# Fitting a nanobody to an exposed strand

How does a binder grip a strand whose backbone and polar side chains already interact well with water? The site here, on carbon monoxide dehydrogenase subunit G from a Trueperaceae bacterium, poses that problem. All structures and binding effects below come from computer predictions, not measurements.

Target sequence: MKLNYDGQEQINADYDAVWAFINNPEKVAKCLPDVEKLEITGDKSFTAHVKVGVGPVRGRFKFDVGLEPDAENNKMNVNLRGGGLGTAIDLTAGANIAQQQEQTQLDWQGEAVVRGPAATVGARVLDRKARELITHVFAEVKRNIDEEQA

Starting nanobody: QVQLVESGGGLVQAGGSLRLSCTASGRTSSLRNVAWFRQAPGKERDRVSAIFLSTGTAWYHDSVKGRFTISRDNAKNTVYLQMNSLKPEDTAVYYCAARDRGGSVTASSYDYWGQGTQVTVSS

In silico complex, binder last:
Amino acid sequence: MKLNYDGQEQINADYDAVWAFINNPEKVAKCLPDVEKLEITGDKSFTAHVKVGVGPVRGRFKFDVGLEPDAENNKMNVNLRGGGLGTAIDLTAGANIAQQQEQTQLDWQGEAVVRGPAATVGARVLDRKARELITHVFAEVKRNIDEEQA
Amino acid sequence: QVQLVESGGGLVQAGGSLRLSCTASGRTSSLRNVAWFRQAPGKERDRVSAIFLSTGTAWYHDSVKGRFTISRDNAKNTVYLQMNSLKPEDTAVYYCAARDRGGSVTASSYDYWGQGTQVTVSS
Repeated sequence: MKLNYDGQEQINADYDAVWAFINNPEKVAKCLPDVEKLEITGDKSFTAHVKVGVGPVRGRFKFDVGLEPDAENNKMNVNLRGGGLGTAIDLTAGANIAQQQEQTQLDWQGEAVVRGPAATVGARVLDRKARELITHVFAEVKRNIDEEQA
Repeated sequence: QVQLVESGGGLVQAGGSLRLSCTASGRTSSLRNVAWFRQAPGKERDRVSAIFLSTGTAWYHDSVKGRFTISRDNAKNTVYLQMNSLKPEDTAVYYCAARDRGGSVTASSYDYWGQGTQVTVSS
């Protein structure tokens, strides 16, 4: 099952502060919800073990995450691959980053491919869960950047 | 609250062009994204293009890339869809839709809708 999302976030910090934050895999990984274990696996990569559920499918999942910055085009690309409980998930996402006056805008998009039991709950249930996860991640990004500016 | 009004639909021969307009009124300051959807008979509403109002960043479905151009005039609260090189398969009711947050690319993530405007492309 393929699912597509996009949106825009405003972050109350300048471009350089946002860019530095999103290029740090440890800081990005701490923005994920319900993380039980994190392993930094490279300069721009990490593995996360999370406890997550959608409908009747709940349990522990393992994800390998790669950050692929494209500084020349002011873009961050992200790939995520993993799963659990017979479910497989592949995510490809990107964000264009631009300074807008005193803030930074992120115009983001993502495509997720979900296979296995979690896909059977249907797109409406998955979309609701995705909105919750996206909201959490960006709320944590904004909160952590605000704390670094203090 | 927010009202969206489309205009510019009509009948055109294949290869022709049309420009759709969507004007927003009411409490428009919270709107972040405006999209054009289309619905052919017996089909679901599919997003064909979208624009982020603050930056002008645009998105296009692969089936319309290179032929359609979305643009905005924030001072007039208006979004345009320039449709060039039209094909019979572009025949549909076109809807303007808007939202104030991110979400799926499907119609369910959009809160405000226009009445729709018919576009018919003849052979």

Numbering runs sequentially along each chain, without an antibody scheme. Every change is in the binder, and each variant is compared with the current lead, initially the starting nanobody.

At the outset, the binder's CDR3 loop pairs with the backbone of target Asn4 and Asp6. Binder Arg47 and Arg99 form salt bridges with target Asp6, while CDR2 hydrogen-bonds to target Gln8 and Asp107.

## The backbone pairing

Binder Gly103 shares a backbone hydrogen bond with target Asp6. Is tryptophan in place of Gly103 likely to strengthen binding?

Prediction: No, it probably weakens it greatly. No reliable binding arrangement emerges, perhaps because the ring obstructs the close approach of the backbones.

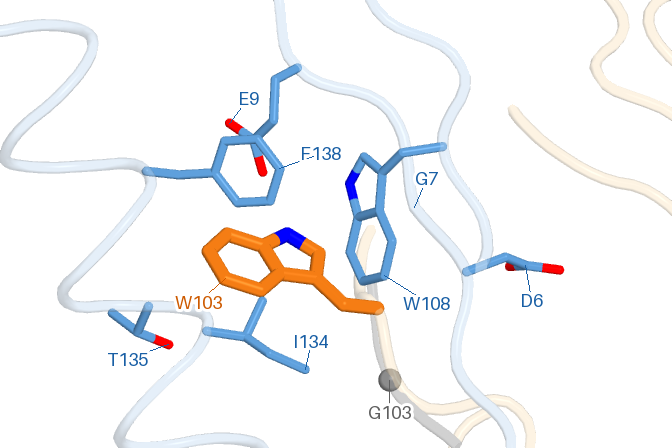
Tryptophan (orange) in place of Gly103 (gray), with target residues including Asp6 and Trp108 (blue). Dashes in these pictures mark polar contacts in a single prediction; some don't hold up in repeat predictions, and the text doesn't count them.

Is the smaller asparagine in place of Gly103, at that same backbone contact, worth trying?

Prediction: Probably not; binding falls steeply. The placement is again uncertain, suggesting that this position needs glycine's compactness or unusual backbone freedom.

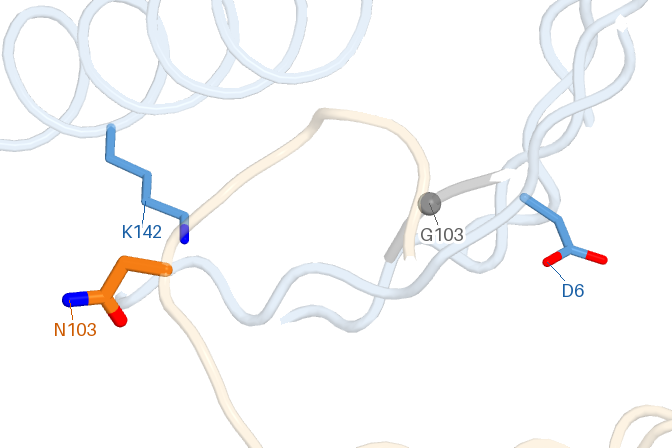
Asparagine in place of Gly103, overlaid on the earlier pose, with target Asp6 and Lys142.

## Side chains around target Gln8, Asp107 and Asp6

In CDR1, Arg32 only grazes target Gln8 and Gln10. How does binding shift, if at all, with isoleucine in place of Arg32?

Prediction: It shifts far downward, with no convincing complex. Arginine's faint contacts do not explain so large a loss.

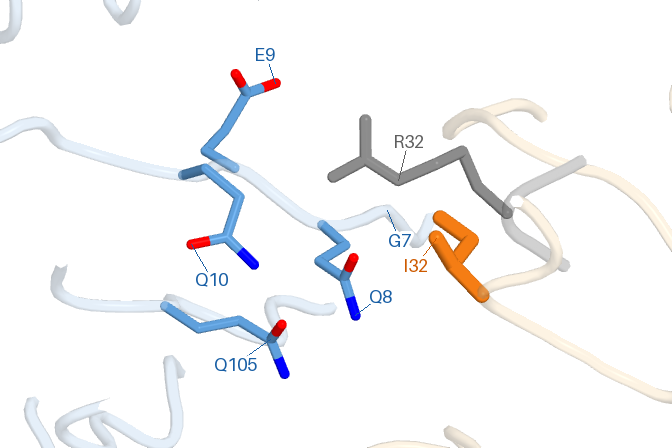
Isoleucine in place of Arg32, with target Gln8 and Gln10.

In CDR2, Thr57 rests against target Asp107 and hydrogen-bonds to it. Is tyrosine in place of Thr57 likely to strengthen binding?

Prediction: No, it probably weakens it severely. The binder finds no dependable position; the rigid ring may carry its hydroxyl beyond the carboxylate.

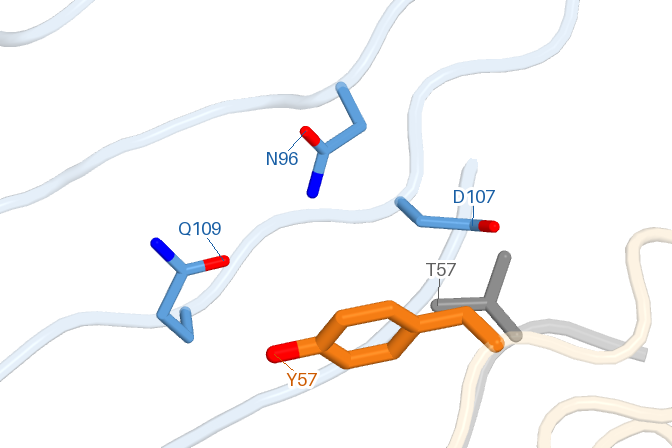
Tyrosine in place of Thr57, with target Asn96, Asp107 and Gln109.

In CDR3, Arg99 holds target Asp6 through a salt bridge and a hydrogen bond to its backbone. Is leucine in place of Arg99 worthwhile?

Prediction: Probably not; a large drop is expected. The complex is uncertain, plausibly because leucine's hydrocarbon side chain can supply neither interaction.

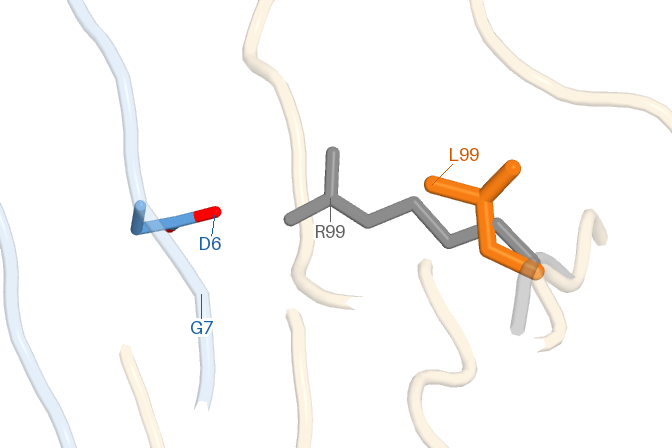
Leucine in place of Arg99, overlaid on the earlier pose, with target Asp6 and Gly7.

How does binding respond to alanine in place of Thr57, the hydrogen-bond partner of target Asp107?

Prediction: It shifts downward, without a trustworthy pose. Losing the polar link to the carboxylate is the likely cost.

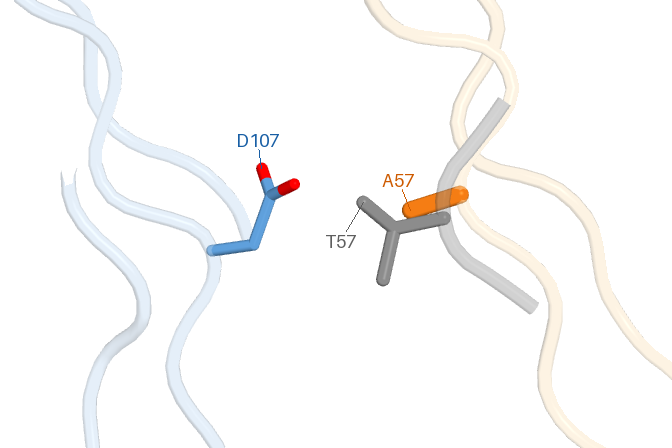
Alanine in place of Thr57, with target Asp107.

## CDR3 along the strand

Binder Ser104 lies against target Tyr5. Is arginine in place of Ser104 likely to strengthen binding?

Prediction: Yes, likely by a wide margin, and this variant becomes the current lead. Arginine touches target Leu3, Tyr5 and the helix residue Asp127, so its reach probably helps. Binder Thr57 and Trp59 gain contacts with target Asn96 and Gln109, respectively, while binder Arg99 loses its bond to the target backbone.

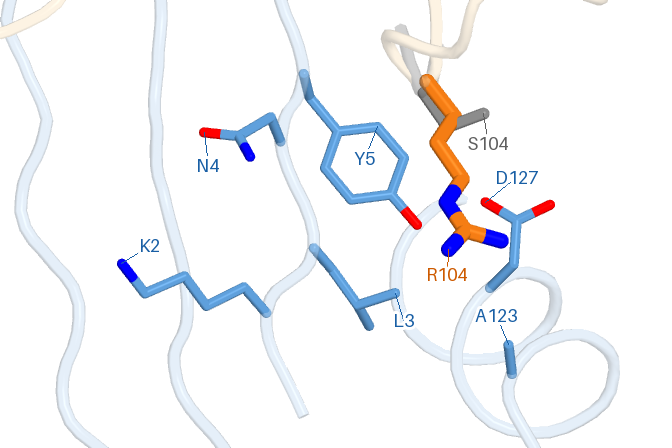
Arginine in place of Ser104, with target Leu3, Tyr5 and Asp127.

Binder Gly102 brushes target Asp6 and Gly7. Is proline in place of Gly102 worth it?

Prediction: Probably not; binding falls sharply. Proline meets target Gly7 and Trp108, and binder Arg99 and Arg104 gain polar bonds, but the contacts with target Asn96 and Gln109 disappear. Its ring may constrain the loop unfavorably.

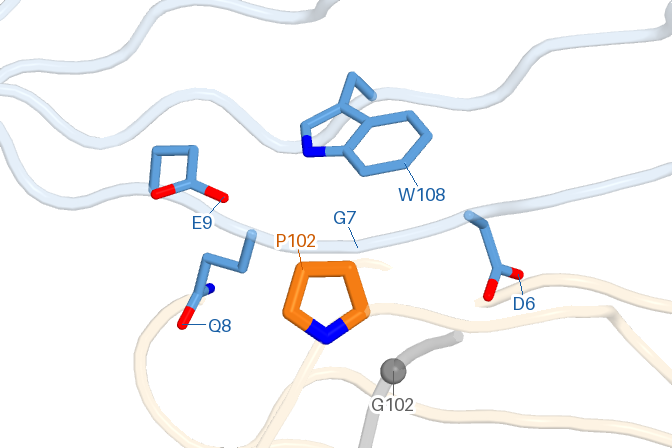
Proline in place of Gly102, with target Gly7 and Trp108.

Binder Tyr110 scarcely reaches target Asp6. How does binding shift, if at all, with aspartate in place of Tyr110?

Prediction: It shifts steeply downward, leaving no credible arrangement. Repulsion between the aspartates, or lost aromatic support for CDR3, could be responsible.

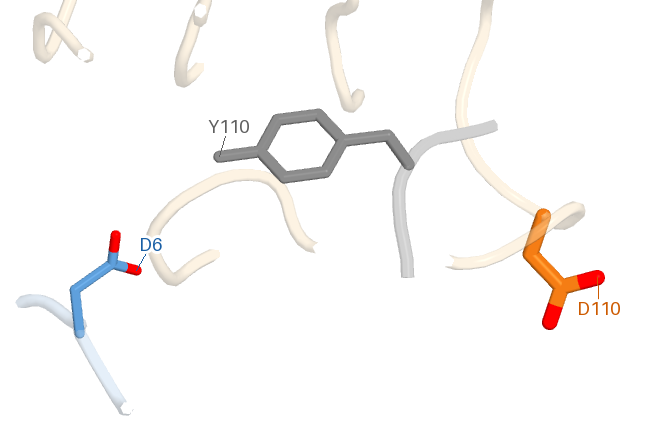
Aspartate in place of Tyr110, overlaid on the earlier pose, with target Asp6.

Binder Val105 pairs with the backbone of target Asn4 and nestles against Asn4 and Tyr5. Is threonine in place of Val105 likely to strengthen binding?

Prediction: No, it is probably neutral, and the current lead stays. Threonine keeps those contacts, presumably because it shares valine's branched shape.

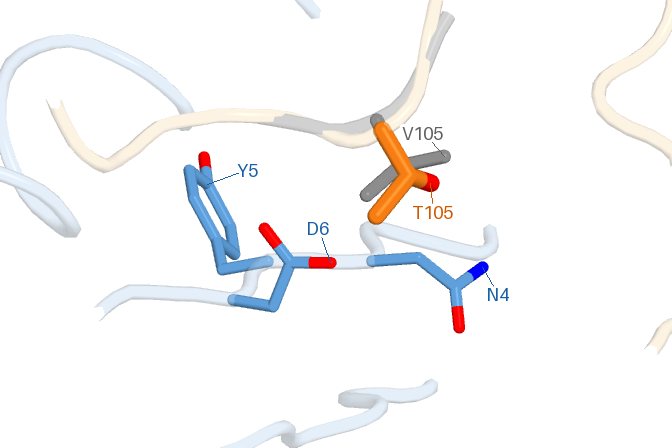
Threonine in place of Val105, with target Asn4 and Tyr5.

## The polar contacts of the three loops

Binder Arg32 still skims target Gln8. Is glutamine in place of Arg32 worth trying?

Prediction: Probably not; binding is expected to fall. Glutamine settles against target Gln8, but the binder shifts position, which may outweigh that contact.

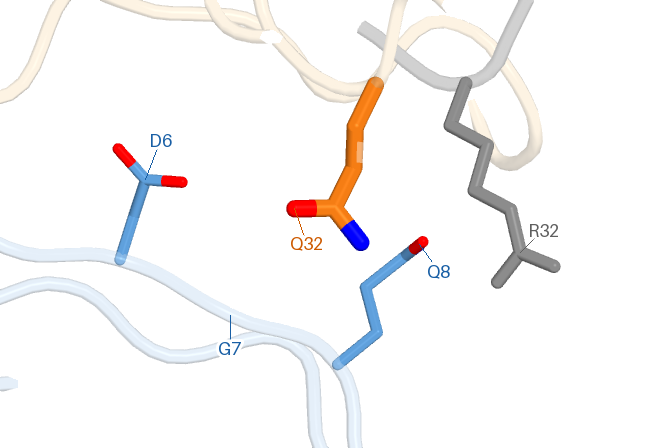
Glutamine in place of Arg32, with target Asp6, Gly7 and Gln8.

In CDR1, Asn33 makes only marginal contact with target Asp6. How does binding respond to glutamine in place of Asn33?

Prediction: It shifts upward, and the change joins Arg104 in the current lead. Glutamine hydrogen-bonds to target Asp6, its extra methylene apparently bringing the amide within range.

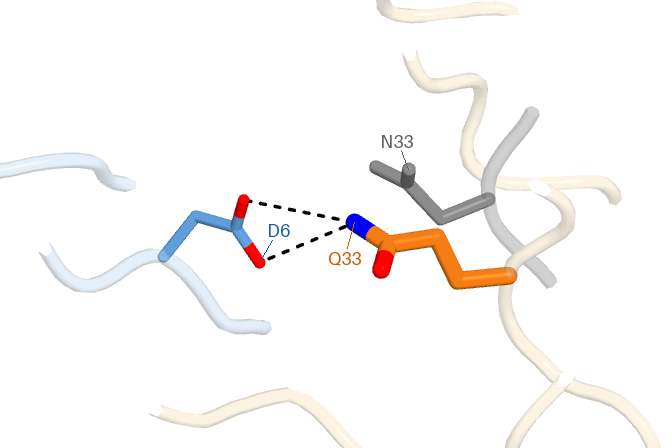
Glutamine in place of Asn33, with target Asp6.

Binder Thr57 retains its hydrogen bond to target Asp107. Is arginine in place of Thr57 likely to strengthen binding?

Prediction: No, it is probably neutral, so threonine stays. Arginine touches target Asn96 and forms a salt bridge with target Asp107, seemingly an adequate substitute. Polar bonds gained elsewhere may be offset by lost packing from binder Phe52 and Trp59.

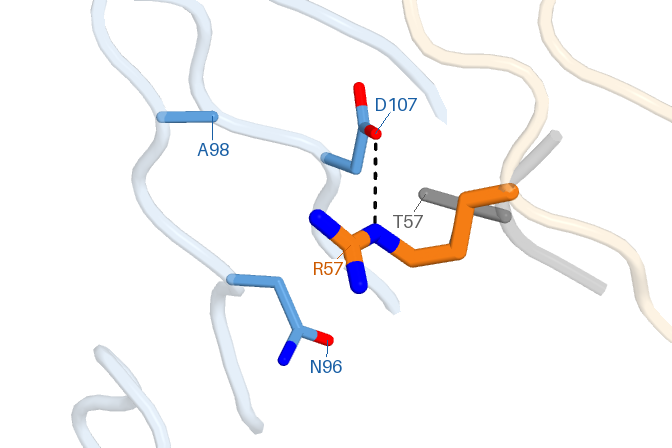
Arginine in place of Thr57, with target Asn96 and Asp107.

Binder Arg99 still forms its salt bridge with target Asp6. Is histidine in place of Arg99 worthwhile?

Prediction: Probably not; binding drops heavily, with no reliable pose. Shorter and mostly uncharged, histidine presumably cannot sustain the bridge any more than leucine can.

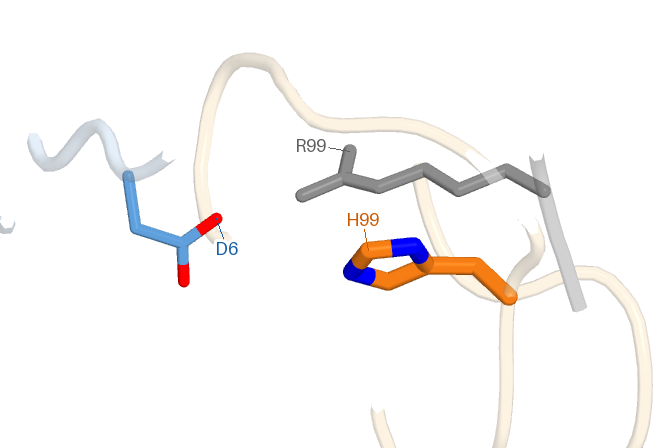
Histidine in place of Arg99, with target Asp6.

Binder Gln33 hydrogen-bonds to target Asp6. How does binding shift, if at all, with lysine in place of Gln33?

Prediction: It shifts far downward, and the binder's placement becomes doubtful. With binder Arg47 and Arg99 already at this aspartate, another positive charge may be unwelcome.

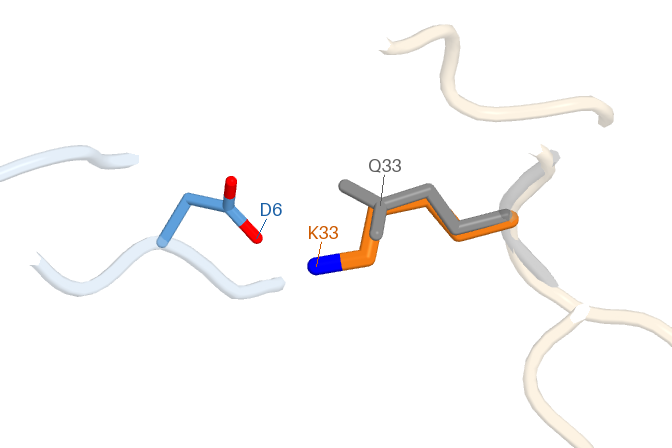
Lysine in place of Gln33, overlaid on the earlier pose, with target Asp6.

Is tryptophan in place of Arg32, which lightly touches target Gln8, likely to strengthen binding?

Prediction: No, it probably weakens it greatly. The ring covers target Asp6, Gly7 and Gln8, but the binder moves, and its Phe52 and Ser54 release target Gln8. The new packing seems to displace more useful contacts.

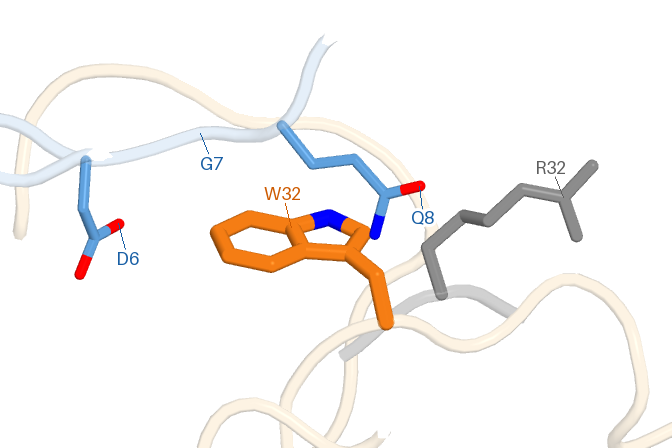
Tryptophan in place of Arg32, with target Asp6, Gly7 and Gln8.

In the current lead, Arg104 leans on target Tyr5. Is lysine in place of Arg104 worth it?

Prediction: Probably not; binding declines. Lysine keeps both the charge and that contact, so arginine's flat guanidinium group may simply fit better.

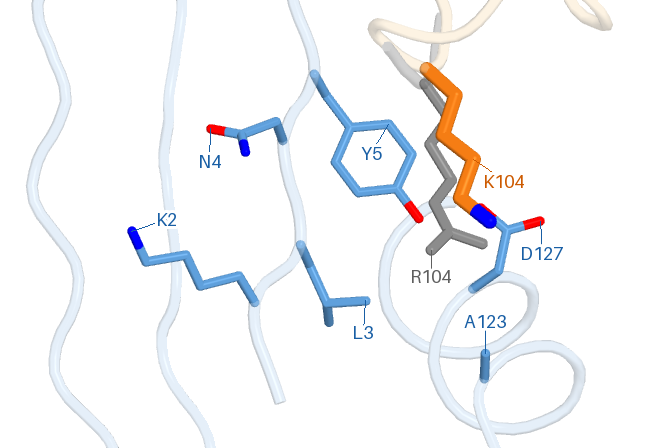
Lysine in place of Arg104, with target Tyr5 and Asp127.

Binder Arg32 grazes target Gln8, binder Asp100 has no lasting target contact, binder Gly102 brushes target Asp6 and Gly7, and binder Val105 lies along target Asn4 and Tyr5. How does binding shift with glutamine in place of Arg32, glutamate in place of Asp100, aspartate in place of Gly102 and threonine in place of Val105, all together?

Prediction: It shifts upward, and all four changes are kept. Binder Gln32 rests on target Gln8, binder Glu100 remains without a steady partner, and binder Thr105 preserves valine's contacts. Binder Asp102 meets target Gly7 and Trp108 and hydrogen-bonds to the backbone of target Gln8, despite the nearby negative charge of target Glu9. Binder Arg99 regains its bond to the target backbone. These bonds may help, but no single change can be credited. Alone, in an earlier design, Gln32 is predicted to be harmful and Thr105 neutral.

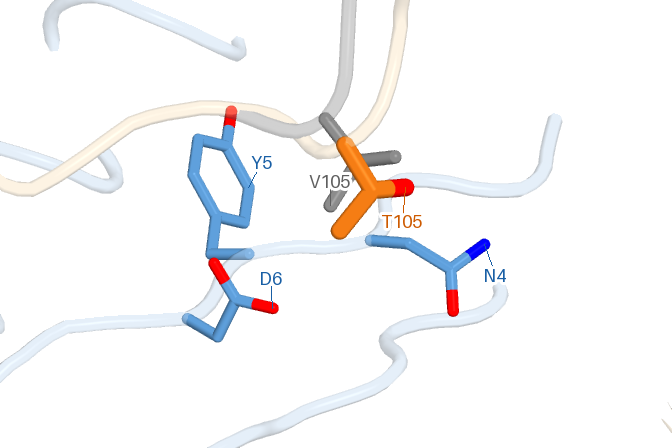
Threonine in place of Val105, with target Asn4, Tyr5 and Asp6.

## The whole interface

This last variant is the best overall, with a confidently modelled interface and far better predicted binding than the start. It carries Gln32, Gln33, Glu100, Asp102, Arg104 and Thr105.

Final nanobody: QVQLVESGGGLVQAGGSLRLSCTASGRTSSLQQVAWFRQAPGKERDRVSAIFLSTGTAWYHDSVKGRFTISRDNAKNTVYLQMNSLKPEDTAVYYCAARERDGRTTASSYDYWGQGTQVTVSS

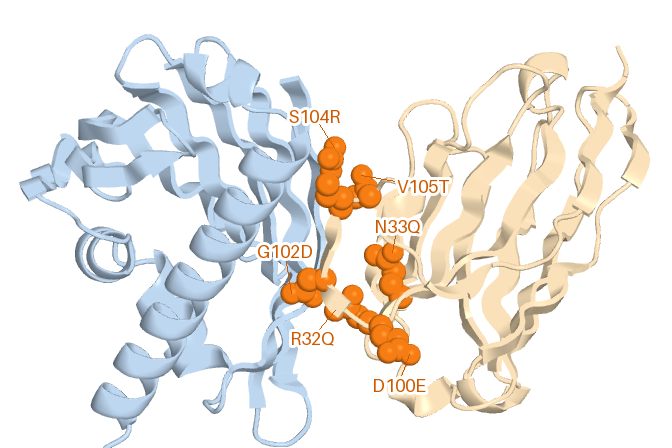
The final complex, with the target pale blue, the binder pale orange and side chains that differ from the start as orange spheres.

The predictions favor a CDR3 paired with the target's backbone, with glycine at binder position 103, valine or threonine at 105, and arginine at 104 against target Tyr5. Target Asp6 is best met by binder Arg47, Arg99 and a neutral Gln33. In CDR2, Phe52 provides packing and Ser54 and Thr55 provide hydrogen bonds, while position 57 suits threonine or arginine, either of which bonds to target Asp107.

In the binder, the predictions argue against replacing Gly103 or Arg99, and against proline at 102, lysine at 33, aspartate at 110, and isoleucine or tryptophan at 32. Even residues that hardly touch this target can be costly to change.